Editing a minibinder against a protein-glutamate O-methyltransferase

The target is a protein-glutamate O-methyltransferase from an unclassified Hydrogenobaculum, possibly a single domain of it: MIGIGSGFPILSKSDKPTSQRSIQTQQEINQLKSIDQDVRAHEMAHKIAGGDLTGPVNYKYVVGPNGKKYAVGGDVSIDVSSGPTPQATIKKMERVIKAALAPVDPSAQDRAVAAQAQQQLNQAQMELSQEGSNVSIYA

The starting binder has 70 residues: PRPLSAEERARLNVLLDLLRRMSDGRRFRFDPATGEIIEEREGEPDGPVNFITPRLLDEARRFAREIAAA

The predicted pose of the binder on its target:
Amino acid sequence: MIGIGSGFPILSKSDKPTSQRSIQTQQEINQLKSIDQDVRAHEMAHKIAGGDLTGPVNYKYVVGPNGKKYAVGGDVSIDVSSGPTPQATIKKMERVIKAALAPVDPSAQDRAVAAQAQQQLNQAQMELSQEGSNVSIYA
Amino acid sequence: PRPLSAEERARLNVLLDLLRRMSDGRRFRFDPATGEIIEEREGEPDGPVNFITPRLLDEARRFAREIAAA
Repeated sequence: MIGIGSGFPILSKSDKPTSQRSIQTQQEINQLKSIDQDVRAHEMAHKIAGGDLTGPVNYKYVVGPNGKKYAVGGDVSIDVSSGPTPQATIKKMERVIKAALAPVDPSAQDRAVAAQAQQQLNQAQMELSQEGSNVSIYA
Repeated sequence: PRPLSAEERARLNVLLDLLRRMSDGRRFRFDPATGEIIEEREGEPDGPVNFITPRLLDEARRFAREIAAA
């Protein structure tokens, strides 16, 4: 009955939200909030652990059904170049490994960076041993 | 397999849609008979690899198994 002769009330009934659509919208918002929090924490863990070795964070966003942006991905570059000496390379690569693995759930790329840094660390340790070979020290 | 509740359908729809949007061409579906999340086409796994995608897939798989067990 309500306003049948005015304002096209039939459209109001057809626009009545269904429980399925309302539930899905709210669950999407909740999931996006959770993802946004985790993405920001993940990238911040890299930044905090890596300090000056890290570049800016670049976030990837999606727009939720509420019109808000949510971070759903991100990256932080980490300087993996060697240092000027084997000793400097060892110290730097220890920092790179810690920064790459700092998040609680490191990505496959994070683990690859840590593995590369470990290889550079091993090579620098061997170079340091060769520099000290004039003083034959057996460890 | 039993009919899904409104909450279960909404949860699956959200998880599968987000997986599609974050996986750069990978598509997933729920098989109610087996309780499996089936990947129908595998996208490129190495690019800017997002740590969220494997976690979201694990979450979807756990939820799908809960549904199938009920």

The site is mainly a helical stretch of the target from Q20 to H42. Binder helix 1 lies along its polar end, around target Q24, Q27 and E28. Binder helix 2 covers the hydrophobic target residues I35 and V39 and reaches the acidic D38 and D105. All structures and outcomes here are computed predictions, with no binding measurements behind them. Each variant is built on the running best and compared with it.

1. V14T+M22L+I52M changes three hydrophobic binder residues. V14 rests on target Q24, Q27 and E28, M22 on target I35 and V72, and I52 on target I35 and V39. According to the prediction, the combination makes the binder far worse at holding the target. No reliable placement emerges, and this variant alone cannot tell us which edit is responsible.

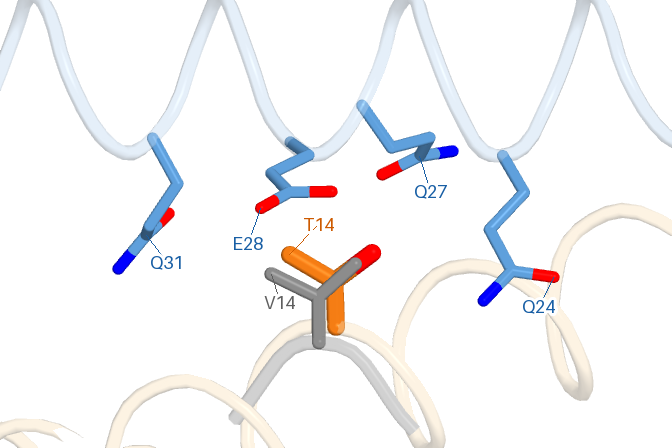
V14T is shown with target Q24, Q27, E28 and Q31, with the old side chain gray, the new one orange and target residues blue. Here and below, any dashes link polar atoms that lie close in one sampled model; the text goes by what most predictions agree on, which may be fewer bonds.

2. I52M alone replaces the isoleucine that sits against target I35 and V39. If we introduce it, we can expect much looser binding. The binder again has no dependable position, so this edit is enough to reproduce the previous loss. The patch may need isoleucine's compact, branched shape, which flexible methionine lacks despite being hydrophobic too.

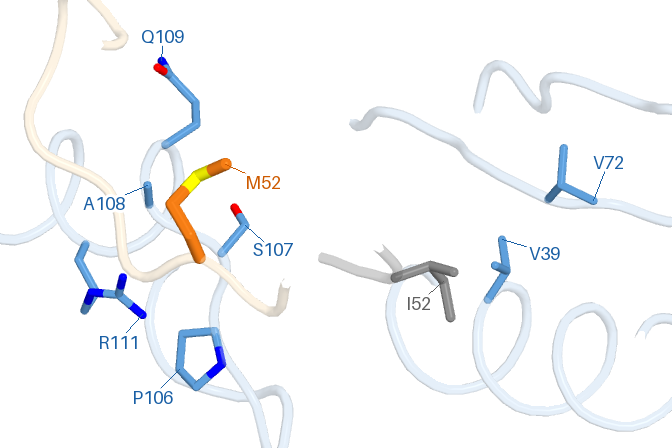
I52M is overlaid on the earlier pose, near target V39, V72 and S107.

3. V49E puts an acid in the binder's loop, where valine has no lasting contact with the target. Following this edit, the target is predicted to be bound better than by the running best. E49 lies against target Q109, as does binder P48, which also gains backbone-to-backbone hydrogen bonds with target A108 and Q109. Binder N50 gives up its hydrogen bond to the backbone of target V72. The loop apparently settles into a more useful position, and V49E is carried forward.

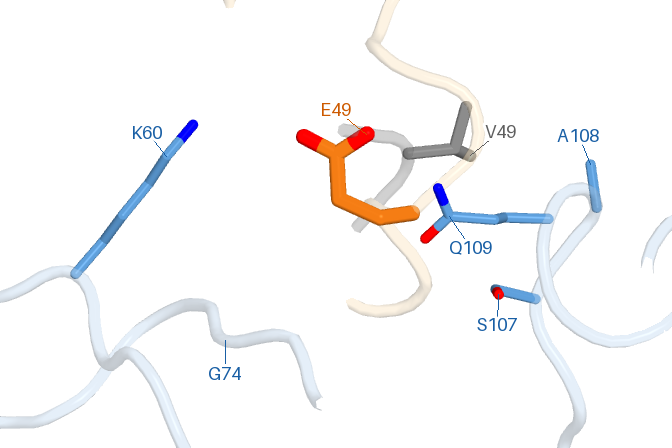
V49E is shown with target S107, A108 and Q109.

4. P48V+E49D+I52T alters the loop pair that meets target A108 and Q109, plus the isoleucine on target I35 and V39. Under these edits, modelled binding is worse. V48 only grazes target Q109, and D49 has no stable partner. T52 keeps target I35 and hydrogen bonds to the backbone of target V72, but leaves V39. Weaker loop contact and reduced hydrophobic cover could both contribute.

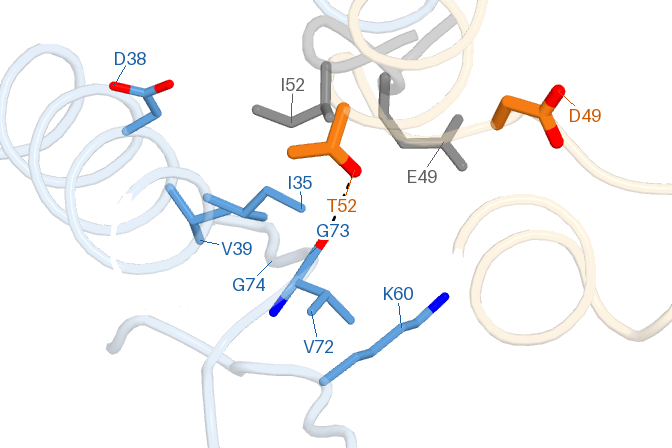
I52T and E49D are shown with target I35, V39, K60 and V72.

5. E49L swaps the glutamate resting on target Q109 for leucine. The prediction is that this makes the binder worse at holding the target. L49 merely brushes target S107 and Q109, although binder F51 gains contact with target D38. Since valine and leucine both trail glutamate, this position probably prefers a polar side chain with some reach.

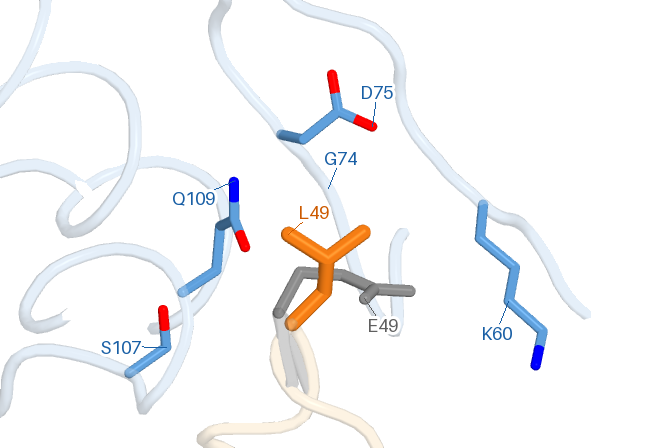
E49L is shown with target K60, S107 and Q109.

6. V14T exchanges a methyl for a hydroxyl on the valine that now touches target Q24, Q27, E28 and Q31. With this edit, what we see in the prediction is looser binding. T14 retains only target Q27 and E28. Binder N13 loses its hydrogen bond to target Q24, and binder E7 replaces R11 in bonding to target Q27. Valine likely fits better because even glutamine and glutamate have hydrocarbon stems to pack against.

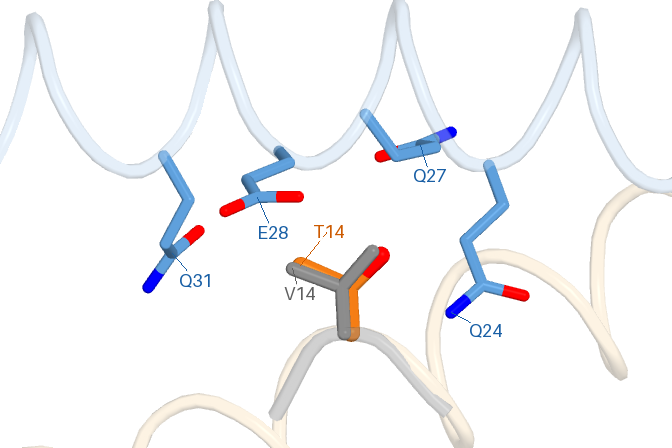
V14T is shown among target Q24, Q27, E28 and Q31.

7. A10V+R11H+R55N edits both helices. A10 nestles against target I23 and Q24, the R11 backbone hydrogen bonds to target Q27, and R55 forms salt bridges with target D38 and D105. After these edits, the target is expected to be bound far worse than by the running best. No trustworthy complex is obtained. Losing the charge pairing is a plausible cause, but it cannot be separated from the helix 1 edits.

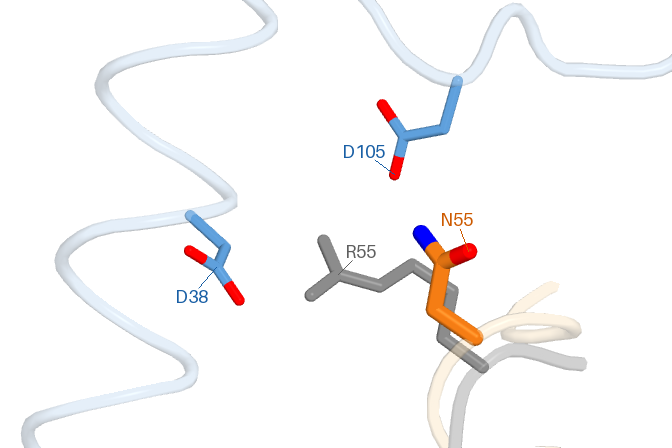
R55N is overlaid on the earlier pose, beside target D38 and D105.

8. L56Y enlarges a leucine that leans on target I35. Under this edit, computed binding is worse. Y56 keeps target I35 and adds both packing and a hydrogen bond at target V72, the latter to its backbone. Elsewhere, binder R11 and P48 lose hydrogen bonds to target Q27 and A108, and binder L18 leaves target Q31. Fitting the ring may shift the binder enough to outweigh the local gain.

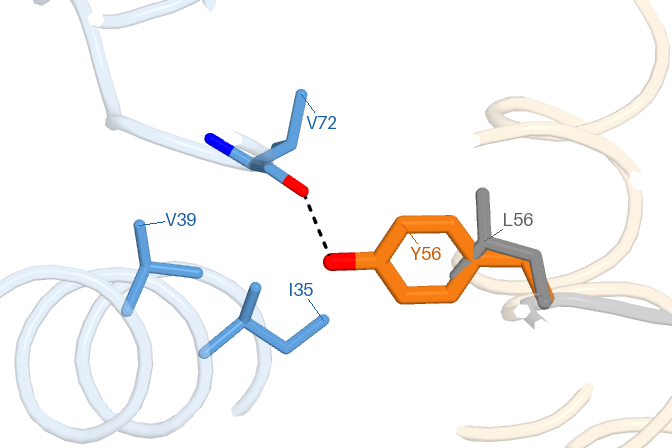
L56Y is shown with target I35, V39 and V72, with the old binder overlaid on the new pose.

9. E7N+P48Y+E59T replaces the glutamate touching target I23, the proline bonded through its backbone to target A108 and Q109, and the glutamate hydrogen bonded to target Q31. According to the prediction, the binder becomes far worse at holding the target. Its placement is too uncertain for contacts to explain why.

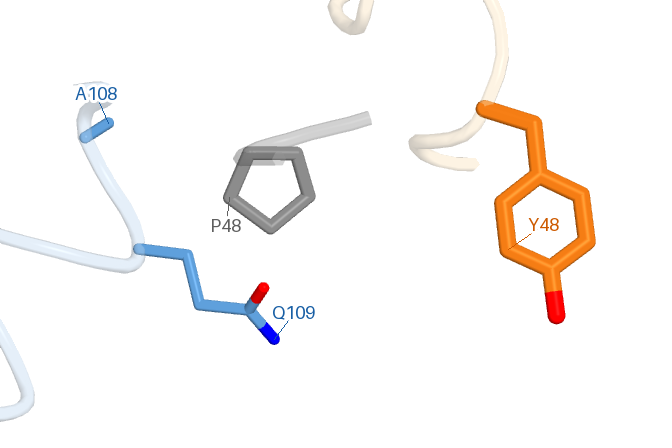
P48Y is overlaid on the earlier pose, beside target A108 and Q109.

10. V14A+R55H+E59D shortens the valine amid target Q24, Q27, E28 and Q31, the arginine paired with target D38 and D105, and the glutamate bonded to target Q31. If we introduce all three, we can expect much looser binding. A14 reaches only target Q27 and E28, H55 scarcely meets the target aspartates, and D59 holds no persistent contact. Lost reach is the likely theme, though each edit's share is unknown.

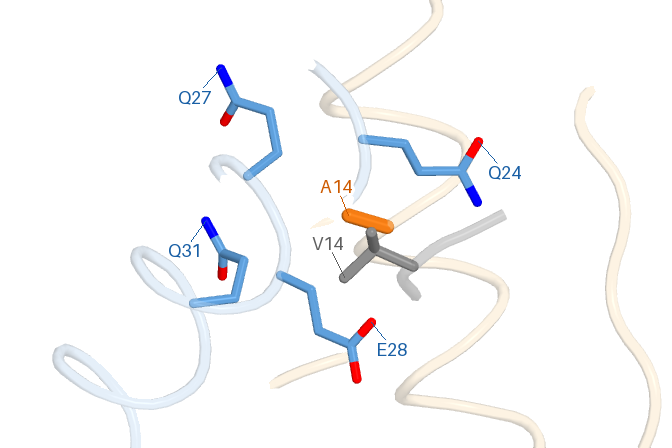
V14A is shown with target Q24, Q27, E28 and Q31.

11. L18T+F51N+I52F changes the leucine on target Q31 and L32, the phenylalanine on target V39, H42 and S107, and the isoleucine on target I35 and V39. Following these edits, the target is predicted to be held far more weakly than by the running best. No convincing bound arrangement appears. Two hydrophobic residues turn polar while a third grows, and any of these could spoil the fit.

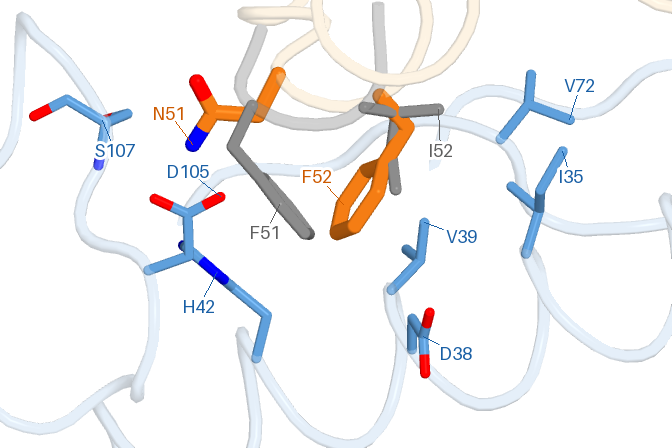
I52F and F51N are shown with target I35, V39, H42 and S107.

12. E7R+R55S+E59F replaces the residues that respectively touch target I23, pair with target D38 and D105, and hydrogen bond to target Q31. Under this combination, modelled binding is far worse. The binder sits differently, with R7 lacking a regular partner, S55 skimming target E43, G73 and G74, and F59 lying on target V39 and H42. The original charged residues may help set its alignment.

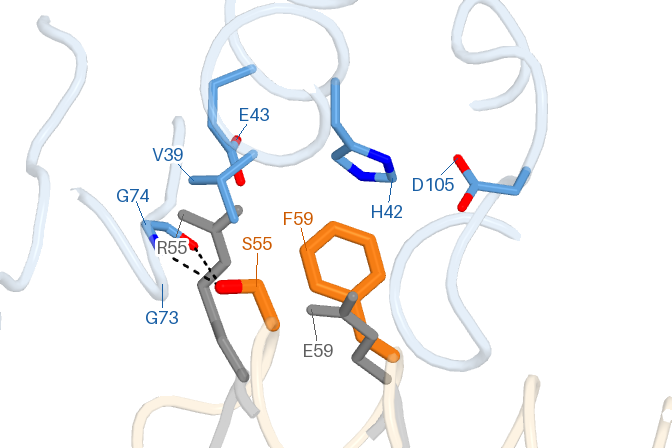
R55S and E59F are shown with target V39, H42, E43 and G74, with the old binder overlaid on the new pose.

13. R21Q+I52L+L56F edits the arginine paired with target E28, the isoleucine on target I35 and V39, and the leucine on target I35. The prediction makes this binder far worse at holding the target. There is no credible pose to inspect. Other single edits at binder positions 52 and 56 already fare poorly, so the missing charge need not be the cause.

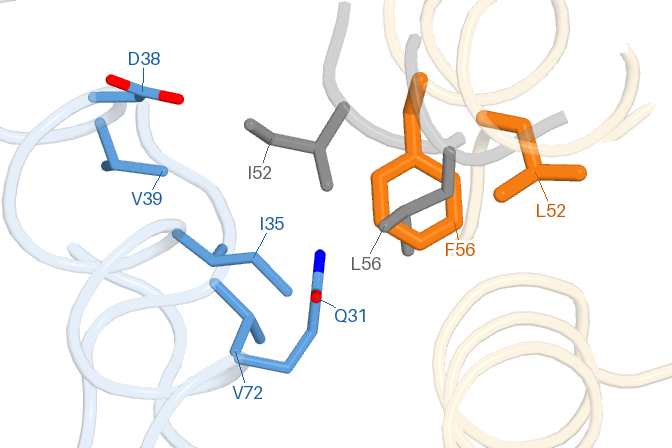
L56F and I52L are overlaid on the earlier pose, near target I35, V39 and V72.

14. R9Y replaces an arginine that hydrogen bonds to target Q20. If we introduce it, predicted binding stays about the same. Y9 rests against the same glutamine, suggesting that packing can stand in for a hydrogen bond at this edge of the site. The running best keeps R9.

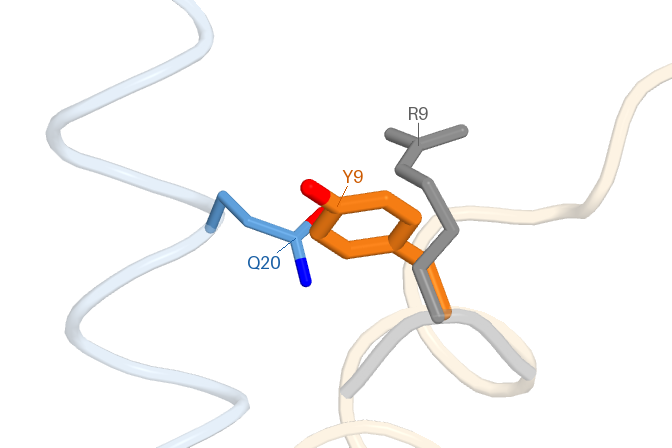
R9Y is shown beside target Q20.

15. E7R alone reverses the charge of the residue lying against target I23. Following this edit, the target is expected to be bound far worse than by the running best. The binder adopts another pose, in which R7 just grazes target Q31. The modest original contact does not explain so large an effect. One possibility is that more positive charge unsettles an already arginine-rich helix.

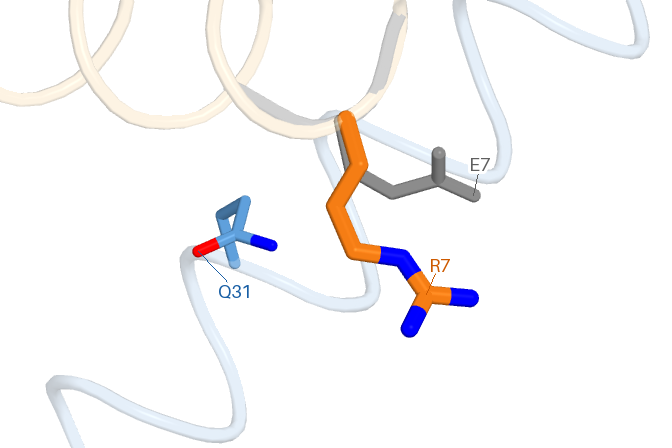
E7R is shown with target Q31, with the old binder overlaid on the new pose.

16. R11M changes a residue whose backbone hydrogen bonds to target Q27. Under this edit, computed binding is far worse, and the binder cannot be placed with confidence. Methionine has the same backbone, so the contact offers no direct explanation. The arginine side chain might instead support the binder's own fold.

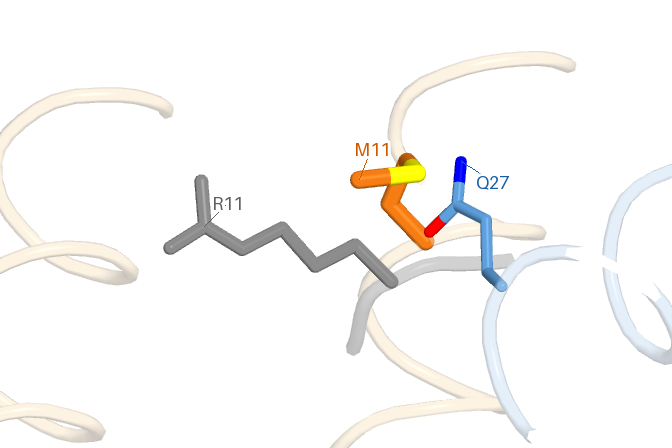
R11M is overlaid on the earlier pose, beside target Q27.

17. E7S+A10Y+M22L alters the glutamate on target I23, the alanine on target I23 and Q24, and the methionine on target I35 and V72. According to the prediction, these leave the binder far worse at holding the target. S7 hardly reaches target Q27, Y10 keeps only target Q24, and L22 only target V72. Binder N13 and V14 both lose target Q24. The bulky tyrosine may displace them, but no variant tests it alone.

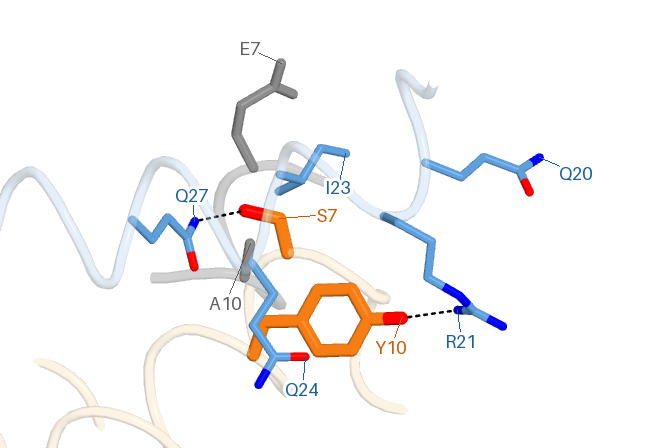
A10Y and E7S are shown with target Q20, I23, Q24 and Q27.

18. L15F+D17R+M22L changes a leucine in glancing contact with target Q31, an aspartate close to the like-charged target E28, and the methionine on target I35 and V72. If we introduce these, we can expect tighter binding. R17 forms a salt bridge with target E28, which binder L18 now touches too. F15 remains marginal, L22 keeps target V72, and binder positions 22 and 56 both leave target I35. Turning repulsion into attraction is the likeliest reason for the gain, although D17R is not tested alone. All three edits are carried forward.

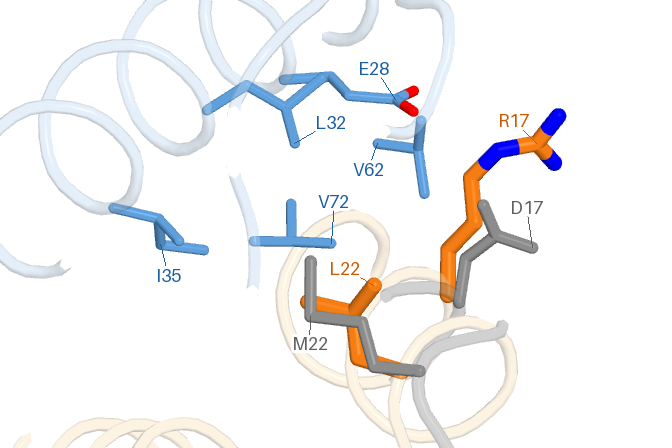
M22L and D17R are shown with target E28, I35 and V72.

The best design overall carries L15F+D17R+M22L+V49E. It is predicted to bind far better than the start, with a confidently modelled interface: PRPLSAEERARLNVFLRLLRRLSDGRRFRFDPATGEIIEEREGEPDGPENFITPRLLDEARRFAREIAAA

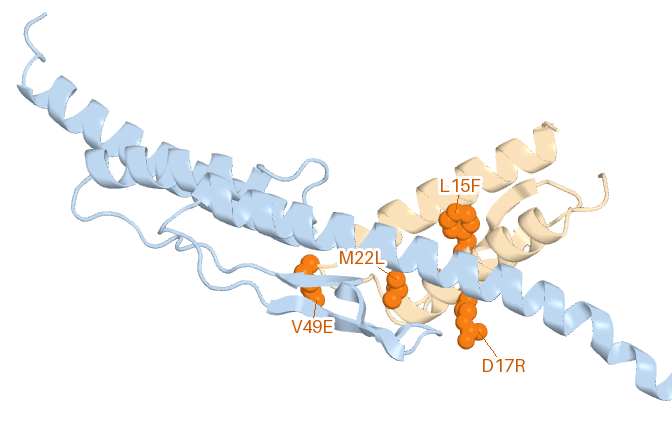
The final complex has the target in pale blue and the binder in pale orange, with side chains that differ from the start as orange spheres.

Along the polar end of the target helix, the predictions favor a small residue at binder position 10 and aliphatic ones at 14 and 18, with binder N13 hydrogen bonding to target Q24. Target E28 is met by arginines at binder positions 17 and 21. In the binder loop, the favored pair is proline at 48 and glutamate at 49, set against target A108 and Q109.

On helix 2, the favored design places binder F51 and I52 over target I35, V39 and H42, R55 by target D38 and D105, and E59 within reach of target Q31. The preferences at binder positions 14, 49 and 52 have support from single edits, while the rest rely on contacts or combined edits.

The predictions argue against methionine at binder position 52, threonine at 14, tyrosine at 56 and aliphatic residues at 49. They also favor keeping binder E7 and R11, which matter more than their contacts suggest, whereas position 9 accepts either arginine or tyrosine.